# Reshaping a minibinder along a strand of an alcohol dehydrogenase domain protein

The surface covered here is an exposed β-strand, flanked by greasy side chains and a scattering of charges. It belongs to an alcohol dehydrogenase catalytic domain-containing protein from *Methanomassiliicoccus luminyensis*. A 77-residue minibinder pairs its own strand with it and lays its third helix alongside. All structures and binding changes below are computational predictions, not observations.

Target sequence: MMRSTAGEIPRPRSAGTMKALVAYPPNRGSVVLEERPIPSPGPGQALLSVVRVGIDGTDMEIGEGVYGAPPEGERGLIIGHEALARVEEVGGGVTNVKAGDLVVPTVRRPCPENCINCRSGEMDRCRTGHYREHGIHMLHGFAAEKGLTDAKYLVKA

Starting binder: MEIEEEIRELLEEFREEGFEDIAEELEEDYERNREIFEGKRSKRGGGVLTLPFRAENKKIPPLSDKLAEILIKYFFR

In silico complex, binder last:
Amino acid sequence: MMRSTAGEIPRPRSAGTMKALVAYPPNRGSVVLEERPIPSPGPGQALLSVVRVGIDGTDMEIGEGVYGAPPEGERGLIIGHEALARVEEVGGGVTNVKAGDLVVPTVRRPCPENCINCRSGEMDRCRTGHYREHGIHMLHGFAAEKGLTDAKYLVKA
Amino acid sequence: MEIEEEIRELLEEFREEGFEDIAEELEEDYERNREIFEGKRSKRGGGVLTLPFRAENKKIPPLSDKLAEILIKYFFR
Repeated sequence: MMRSTAGEIPRPRSAGTMKALVAYPPNRGSVVLEERPIPSPGPGQALLSVVRVGIDGTDMEIGEGVYGAPPEGERGLIIGHEALARVEEVGGGVTNVKAGDLVVPTVRRPCPENCINCRSGEMDRCRTGHYREHGIHMLHGFAAEKGLTDAKYLVKA
Repeated sequence: MEIEEEIRELLEEFREEGFEDIAEELEEDYERNREIFEGKRSKRGGGVLTLPFRAENKKIPPLSDKLAEILIKYFFR
């Protein structure tokens, strides 16, 4: 494995890895520093270079296993929900921000079912329980070198 | 005692690398949250830390392993 045969066998298209603080809820004391693949922005998304991330009691509760959940099909959650970041790259169709912009991502996203409460912007009243929150619930956060989010939720700083 | 020495060493590393502003921010965050780091206060009403991840324009290193180890040992436990 150290002598990777990447040229002969398909491998992930990530250009590299990044450091991230990852929790494994509901496990107790689960926060670790990990190397993770750098994500690529798809249509409508932006890849951010994180400048600063806030860490508060919510992150501590997630690390203690009391709160939070990883994205569907994954065991770990990159924590950190309050971030200042710089746009590194945008995917197709993004017109509201460009590379180099200093931005703040909002945290909450509608459930995939787009229930009536999520559709109206009241994700904290989600009817399906599948609303998403960066770094908290079903969506990776920003306690990492880079983060990925839908560009329409970025606020220019 | 042990946490104070680890914090002092961490701050010195940032200062030696030319990141005085980062070191000042981290020191302020540590002092504001000292009781949490020392295990004297419930984490439930925890403080706010601001972790430096900036790398590109100011050559600020990624989240250092030492900072992460301190957080994992003292803040996230």

Each candidate mutates the parent, the best design so far. Residues are the binder's unless marked as the target's.

## 1. T50L/N57Q

With T50L/N57Q, predicted affinity falls sharply. Strand position 50 rests against target R52 as either threonine or leucine, and loop position 57 has no lasting contact either way. The contacts leave the drop unexplained, though leucine generally suits strands less well than threonine.

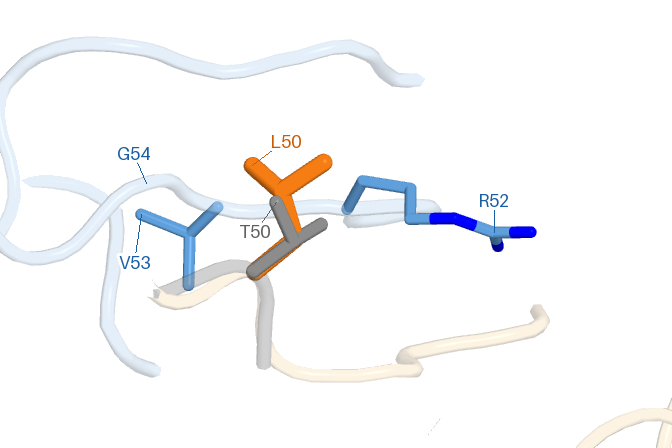
T50L beside target R52, V53 and G54, with the old side chain gray, the new one orange and target residues blue. Each close-up shows one of several predicted models, with close polar atoms joined by dashes; the text counts only contacts that most of the models share.

## 2. L51K/F75I

L51K/F75I lowers predicted affinity. Strand residue L51 makes a backbone hydrogen bond with target V53 and nestles against target V53 and I55; lysine keeps only the V53 packing. On helix 3, I75 retains target M60 but loses target I55. The binder shifts, perhaps because a charge fits this greasy patch poorly.

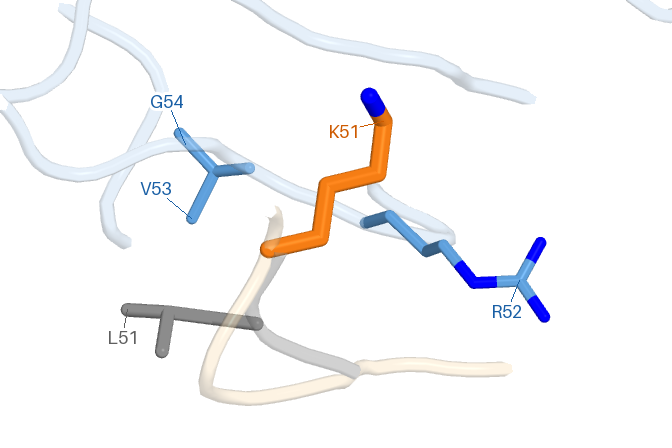
L51K near target R52, V53 and G54, with the old binder overlaid on the new pose.

## 3. F53M/R54G

F53M/R54G is predicted to be advantageous. Just past the strand, methionine keeps phenylalanine's contacts with target V50, V53, A143 and A144, trading target E145 for target V51 and R52. Glycine gives up a backbone hydrogen bond with target V50. A flexible side chain beside a flexible backbone may settle in better. This becomes the parent.

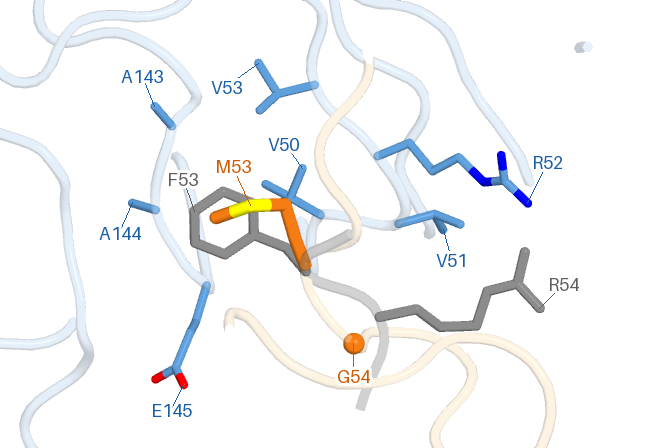
F53M/R54G with target V50 to V53 and A143 to E145.

## 4. A55F/I60M

Predicted binding is reduced by A55F/I60M. Loop residue A55 tucks against target S49, V50 and V51, hydrogen bonding to the V50 backbone. Phenylalanine loses all this and only grazes target R13, suggesting the ring doesn't fit. M60, on helix 3, adds target R52 to its contact with target V51.

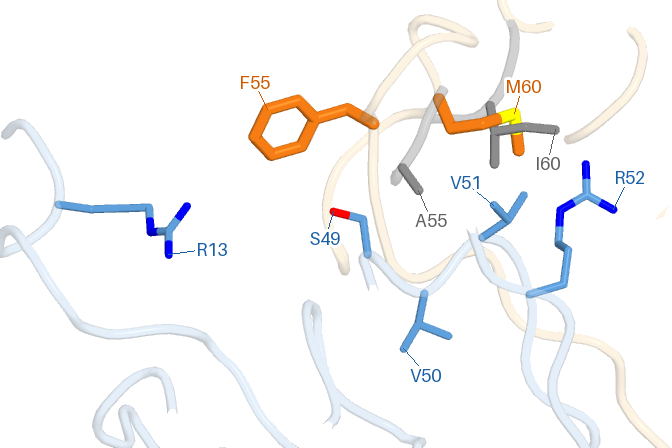
A55F/I60M with target R13 and S49 to R52.

## 5. L51Q/L63G

For L51Q/L63G, predicted affinity is far lower. Glutamine preserves the strand pairing but, like lysine, loses target I55. Glycine drops L63's backbone hydrogen bond to target K19 and may loosen helix 3. Either could be responsible.

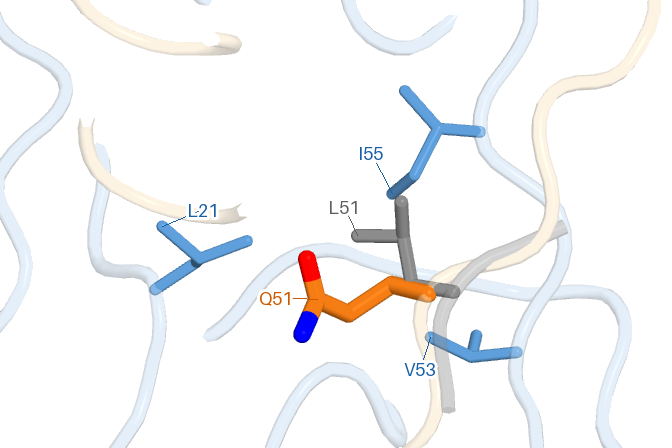
L51Q near target L21, V53 and I55.

## 6. I22K/E25K/L49M

I22K/E25K/L49M is predicted to be very damaging. On helix 2, I22 brushes target R52 and E25 forms a salt bridge with it; neither lysine engages the target. M49 keeps the strand's backbone bond with target I55. Repulsion between the new lysines and the arginine is a plausible cause.

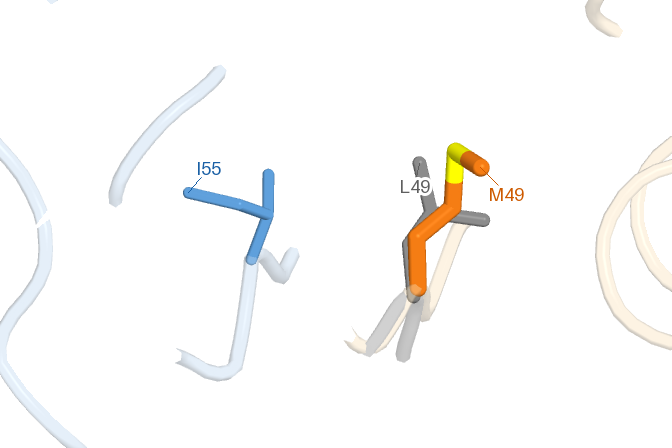
L49M beside target I55.

## 7. A55S/A68P

Predicted affinity decreases steeply with A55S/A68P. Serine loses alanine's hold on target S49 to V51. P68 adds target L21 to the existing contact with target L33, but proline lacks the backbone NH a helix needs and may distort helix 3.

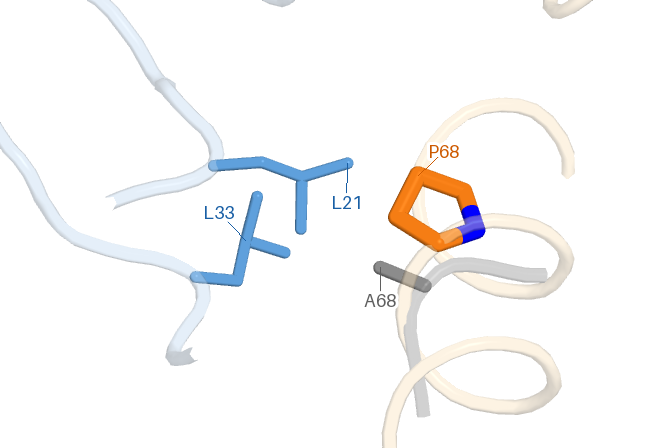
A68P with target L21 and L33.

## 8. P52E/D65L/F75S

With P52E/D65L/F75S, predicted affinity falls. Strand residue E52 forms a salt bridge with target R52, which proline only skims. L65, on helix 3, swaps a salt bridge with target K19 for packing against target K19, L33 and A143. Small, polar S75 loses target I55 and hardly reaches target M60. The binder shifts and M53 sheds contacts, which may outweigh the gains.

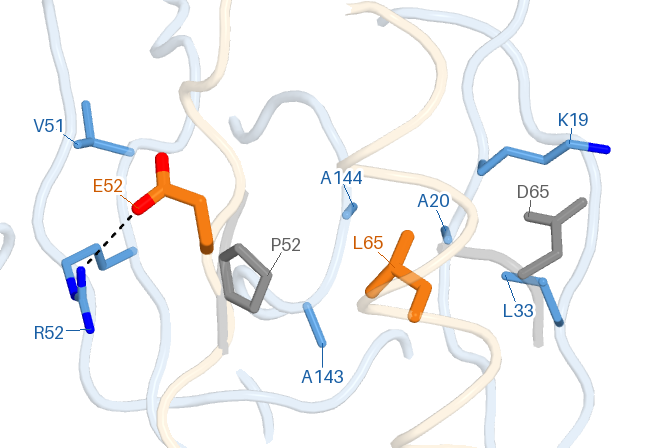
D65L/P52E near target K19, L33, R52 and A143, with the old binder overlaid on the new pose.

## 9. K43Q/A55E

K43Q/A55E raises predicted affinity. Loop residue 43 gives up its salt bridge with target E64 and lies against target G57 and M60. E55 loses some of alanine's contacts but stays on target V51 and pairs with target R86. That new salt bridge may explain the gain, though the mutations aren't tested separately. Both carry forward.

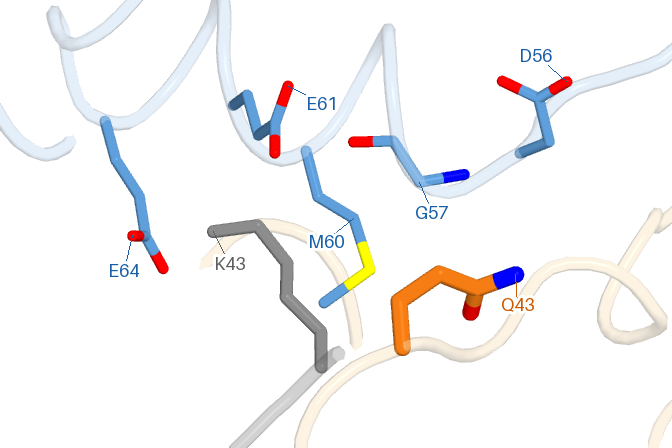
K43Q with target G57, M60, E61 and E64.

## 10. P52W/I72L

Predicted binding is greatly reduced by P52W/I72L. Tryptophan leans on target R52, and helix 3's L72 adds target L21 to isoleucine's contacts with target V31, V32 and L33. However, M53 loses target V51 and R52, and I60 loses target V51. The bulky ring may be displacing its neighbors.

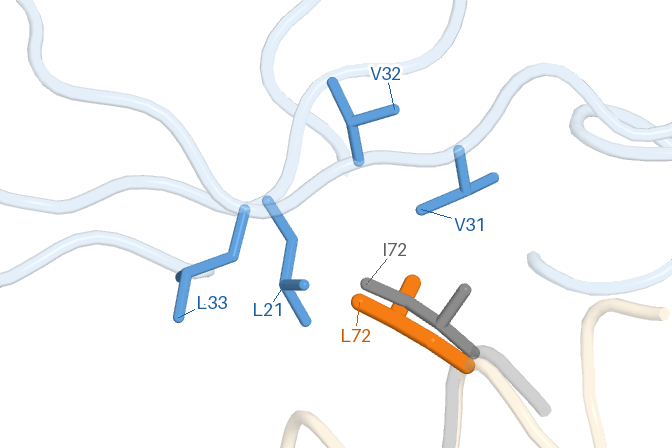
I72L with target L21, V31, V32 and L33.

## 11. T50I/M53Y

T50I/M53Y brings a large decrease in predicted affinity. Isoleucine meets target R52 as threonine does. Tyrosine restores phenylalanine's contacts and adds a hydrogen bond to the target A144 backbone, but loses methionine's packing with target V51 and R52. I60 and L63 also let go, so the ring may be unsettling the start of helix 3.

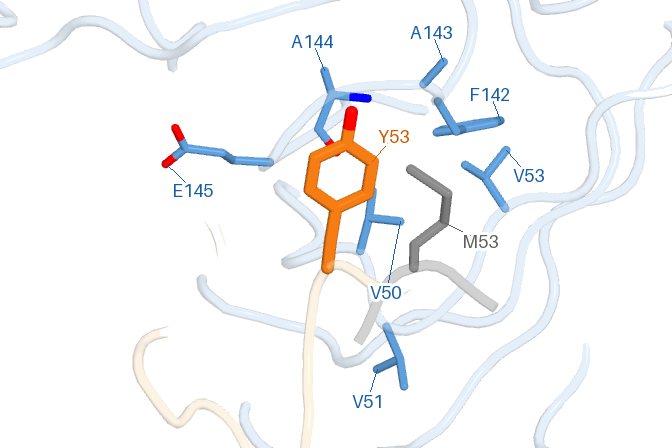
M53Y with target V50, V53 and A143 to E145.

## 12. M53I/A68Y

Predicted affinity is much lower for M53I/A68Y. Isoleucine packs against only target V50 and V53, suggesting a branched side chain can't match methionine's reach. Y68 gains target L21, but the salt bridge from E55 to target R86 disappears.

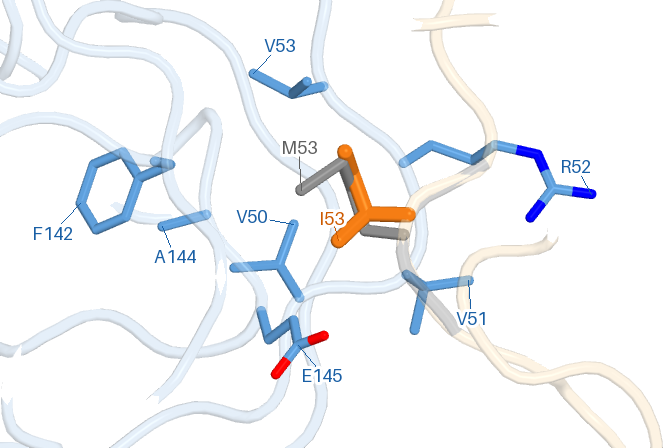
M53I with target V50 to V53, A144 and E145.

## 13. G47F/T50V/L63F

G47F/T50V/L63F is predicted to be damaging. Loop residue F47 reaches target G54 and E82, while V50 stays on target R52. F63 trades a backbone hydrogen bond with target K19 for packing against target K19, L33 and E145. The added packing doesn't explain the result; losing glycine's flexibility or threonine's hydroxyl might.

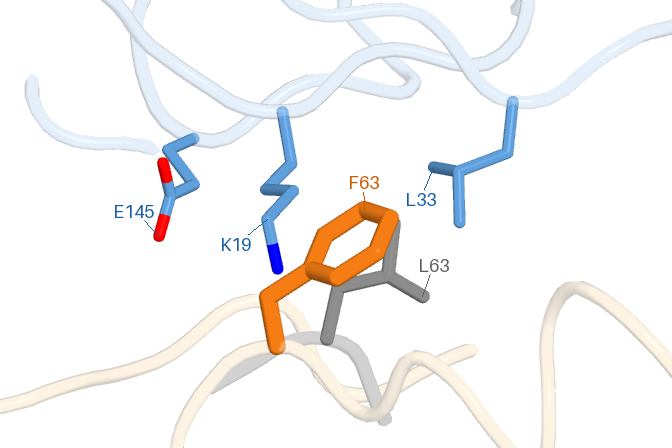
L63F with target K19, L33 and E145.

## 14. G54L/L63F

With G54L/L63F, predicted affinity falls a long way. F63 packs much as in candidate 13. L54 loses the backbone hydrogen bond that glycine makes with target V51 in this parent, and M53 comes off target V50, V53 and A143. The loop may need glycine's freedom to seat the methionine.

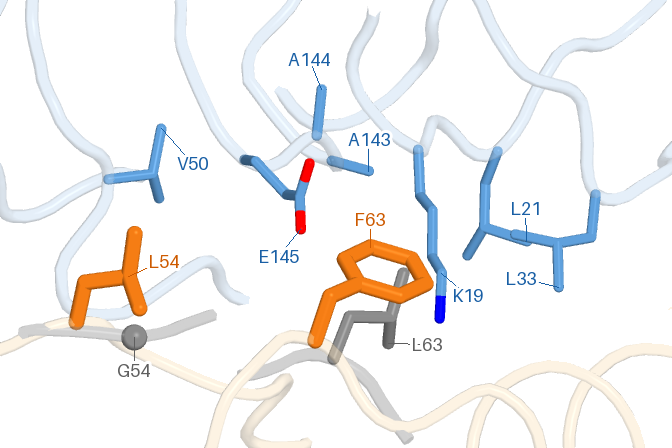
L63F/G54L with target K19, L33, V50 and A143 to E145.

## 15. L49M/P61R/F75V

Predicted affinity increases with L49M/P61R/F75V. M49 keeps its backbone bond with target I55, and V48 gains one. On helix 3, R61 replaces an unengaged proline and forms a salt bridge with target E145, despite nearby target K146. V75 holds target M60 but not target I55. The new bonds may outweigh the loss of contacts from E25 and M53 to target R52. This is the new parent, and its M49 points to the lysines as candidate 6's problem.

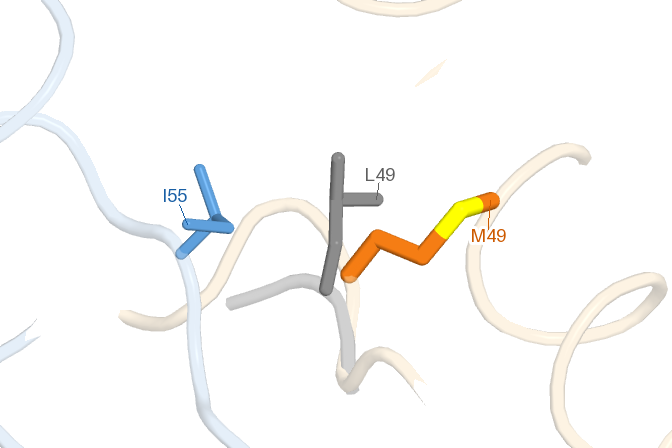
L49M next to target I55.

## 16. M53R/R61P

M53R/R61P reduces predicted binding. R53 hydrogen bonds to the target K19 backbone but loses target V53, while proline removes the salt bridge with target E145. Both a charge in a greasy site and the missing bridge could contribute.

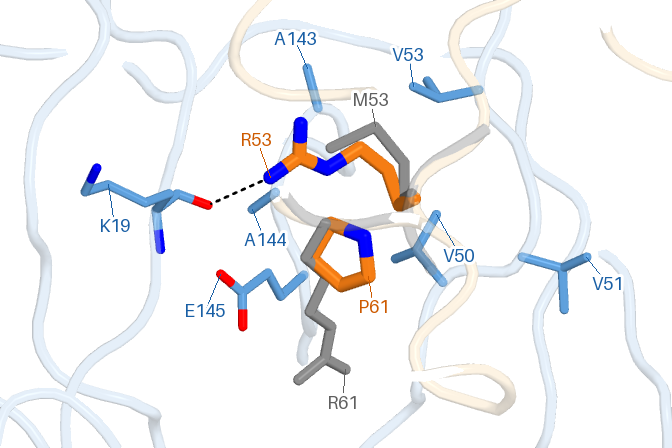
M53R/R61P with target K19, V50, V53, A144 and E145.

## 17. R41V/F76L

For R41V/F76L, predicted affinity is lower. Valine removes loop residue R41's salt bridge with target E64. At the end of helix 3, F76 spans target V31, I55, D59, M60 and I79. Leucine misses target I55 and I79, and probably underfills this pocket.

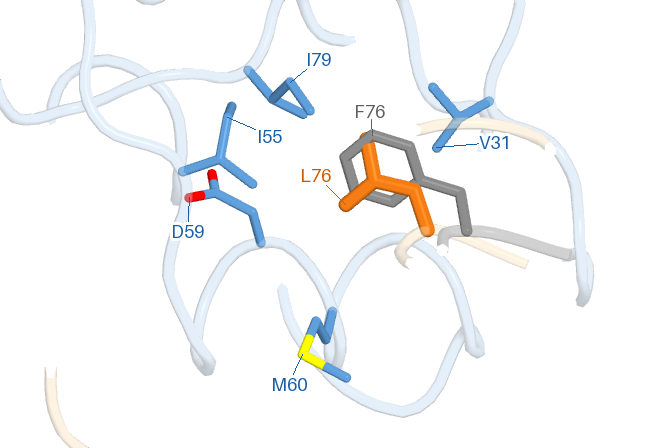
F76L with target V31, I55, D59, M60 and I79.

## 18. R41K/R77Q

Predicted binding is essentially unchanged by R41K/R77Q, and the parent stays. Terminal residue 77 only brushes target G29 either way. K41 also loses the salt bridge with target E64, so that bridge looks dispensable, making F76L the likelier cause of candidate 17's decline.

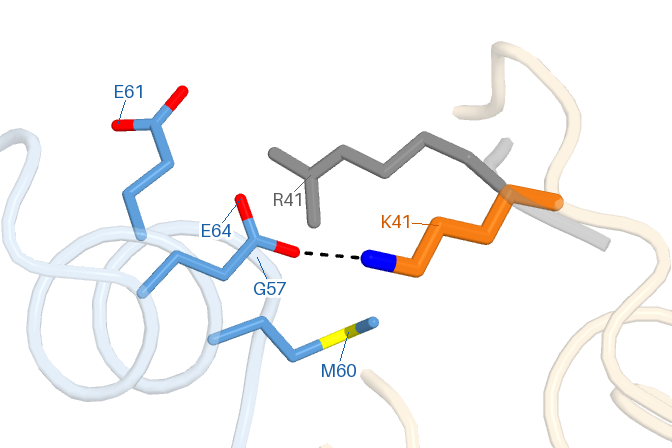
R41K near target G57, M60, E61 and E64.

## What this target wants

The best design is candidate 15, carrying K43Q/L49M/F53M/R54G/A55E/P61R/F75V. Its predicted affinity is far higher than the starting binder's, and its modelled interface is confident.

Final binder: MEIEEEIRELLEEFREEGFEDIAEELEEDYERNREIFEGKRSQRGGGVMTLPMGEENKKIRPLSDKLAEILIKYVFR

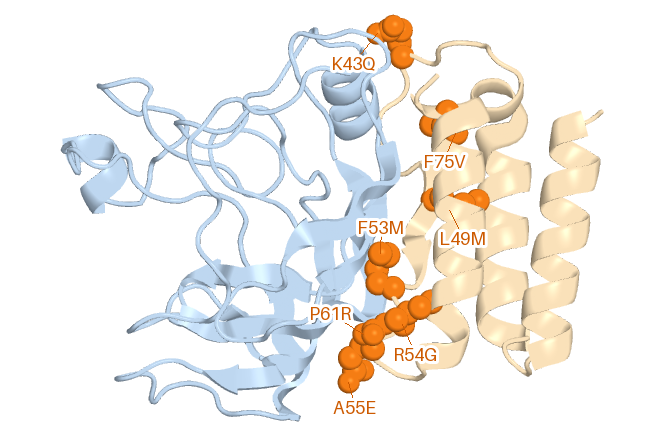
The final complex, with the target pale blue, the binder pale orange and side chains that differ from the start as orange spheres.

Because mutations arrive in groups, individual preferences are inferences. The predictions favor backbone pairing from binder positions 48 to 55 along target V50 to I55, with hydrophobic L51 over target V53 and I55. They favor flexible, nonpolar methionine at 53 followed by glycine, and retaining T50 and P52.

On helix 3, they favor small A68 and aliphatic I72 against target L21 and V31 to L33, plus a large aromatic at 76. Valine can suffice at 75. Around the rim, complementary charges suit the model: E55 for target R86 and R61 for target E145.

The predictions argue against polar residues at 51, bulky ones at 52 and 54, lysines facing target R52, and proline in the middle of helix 3. Extra contacts are also a poor bargain when they pull M53 off the target.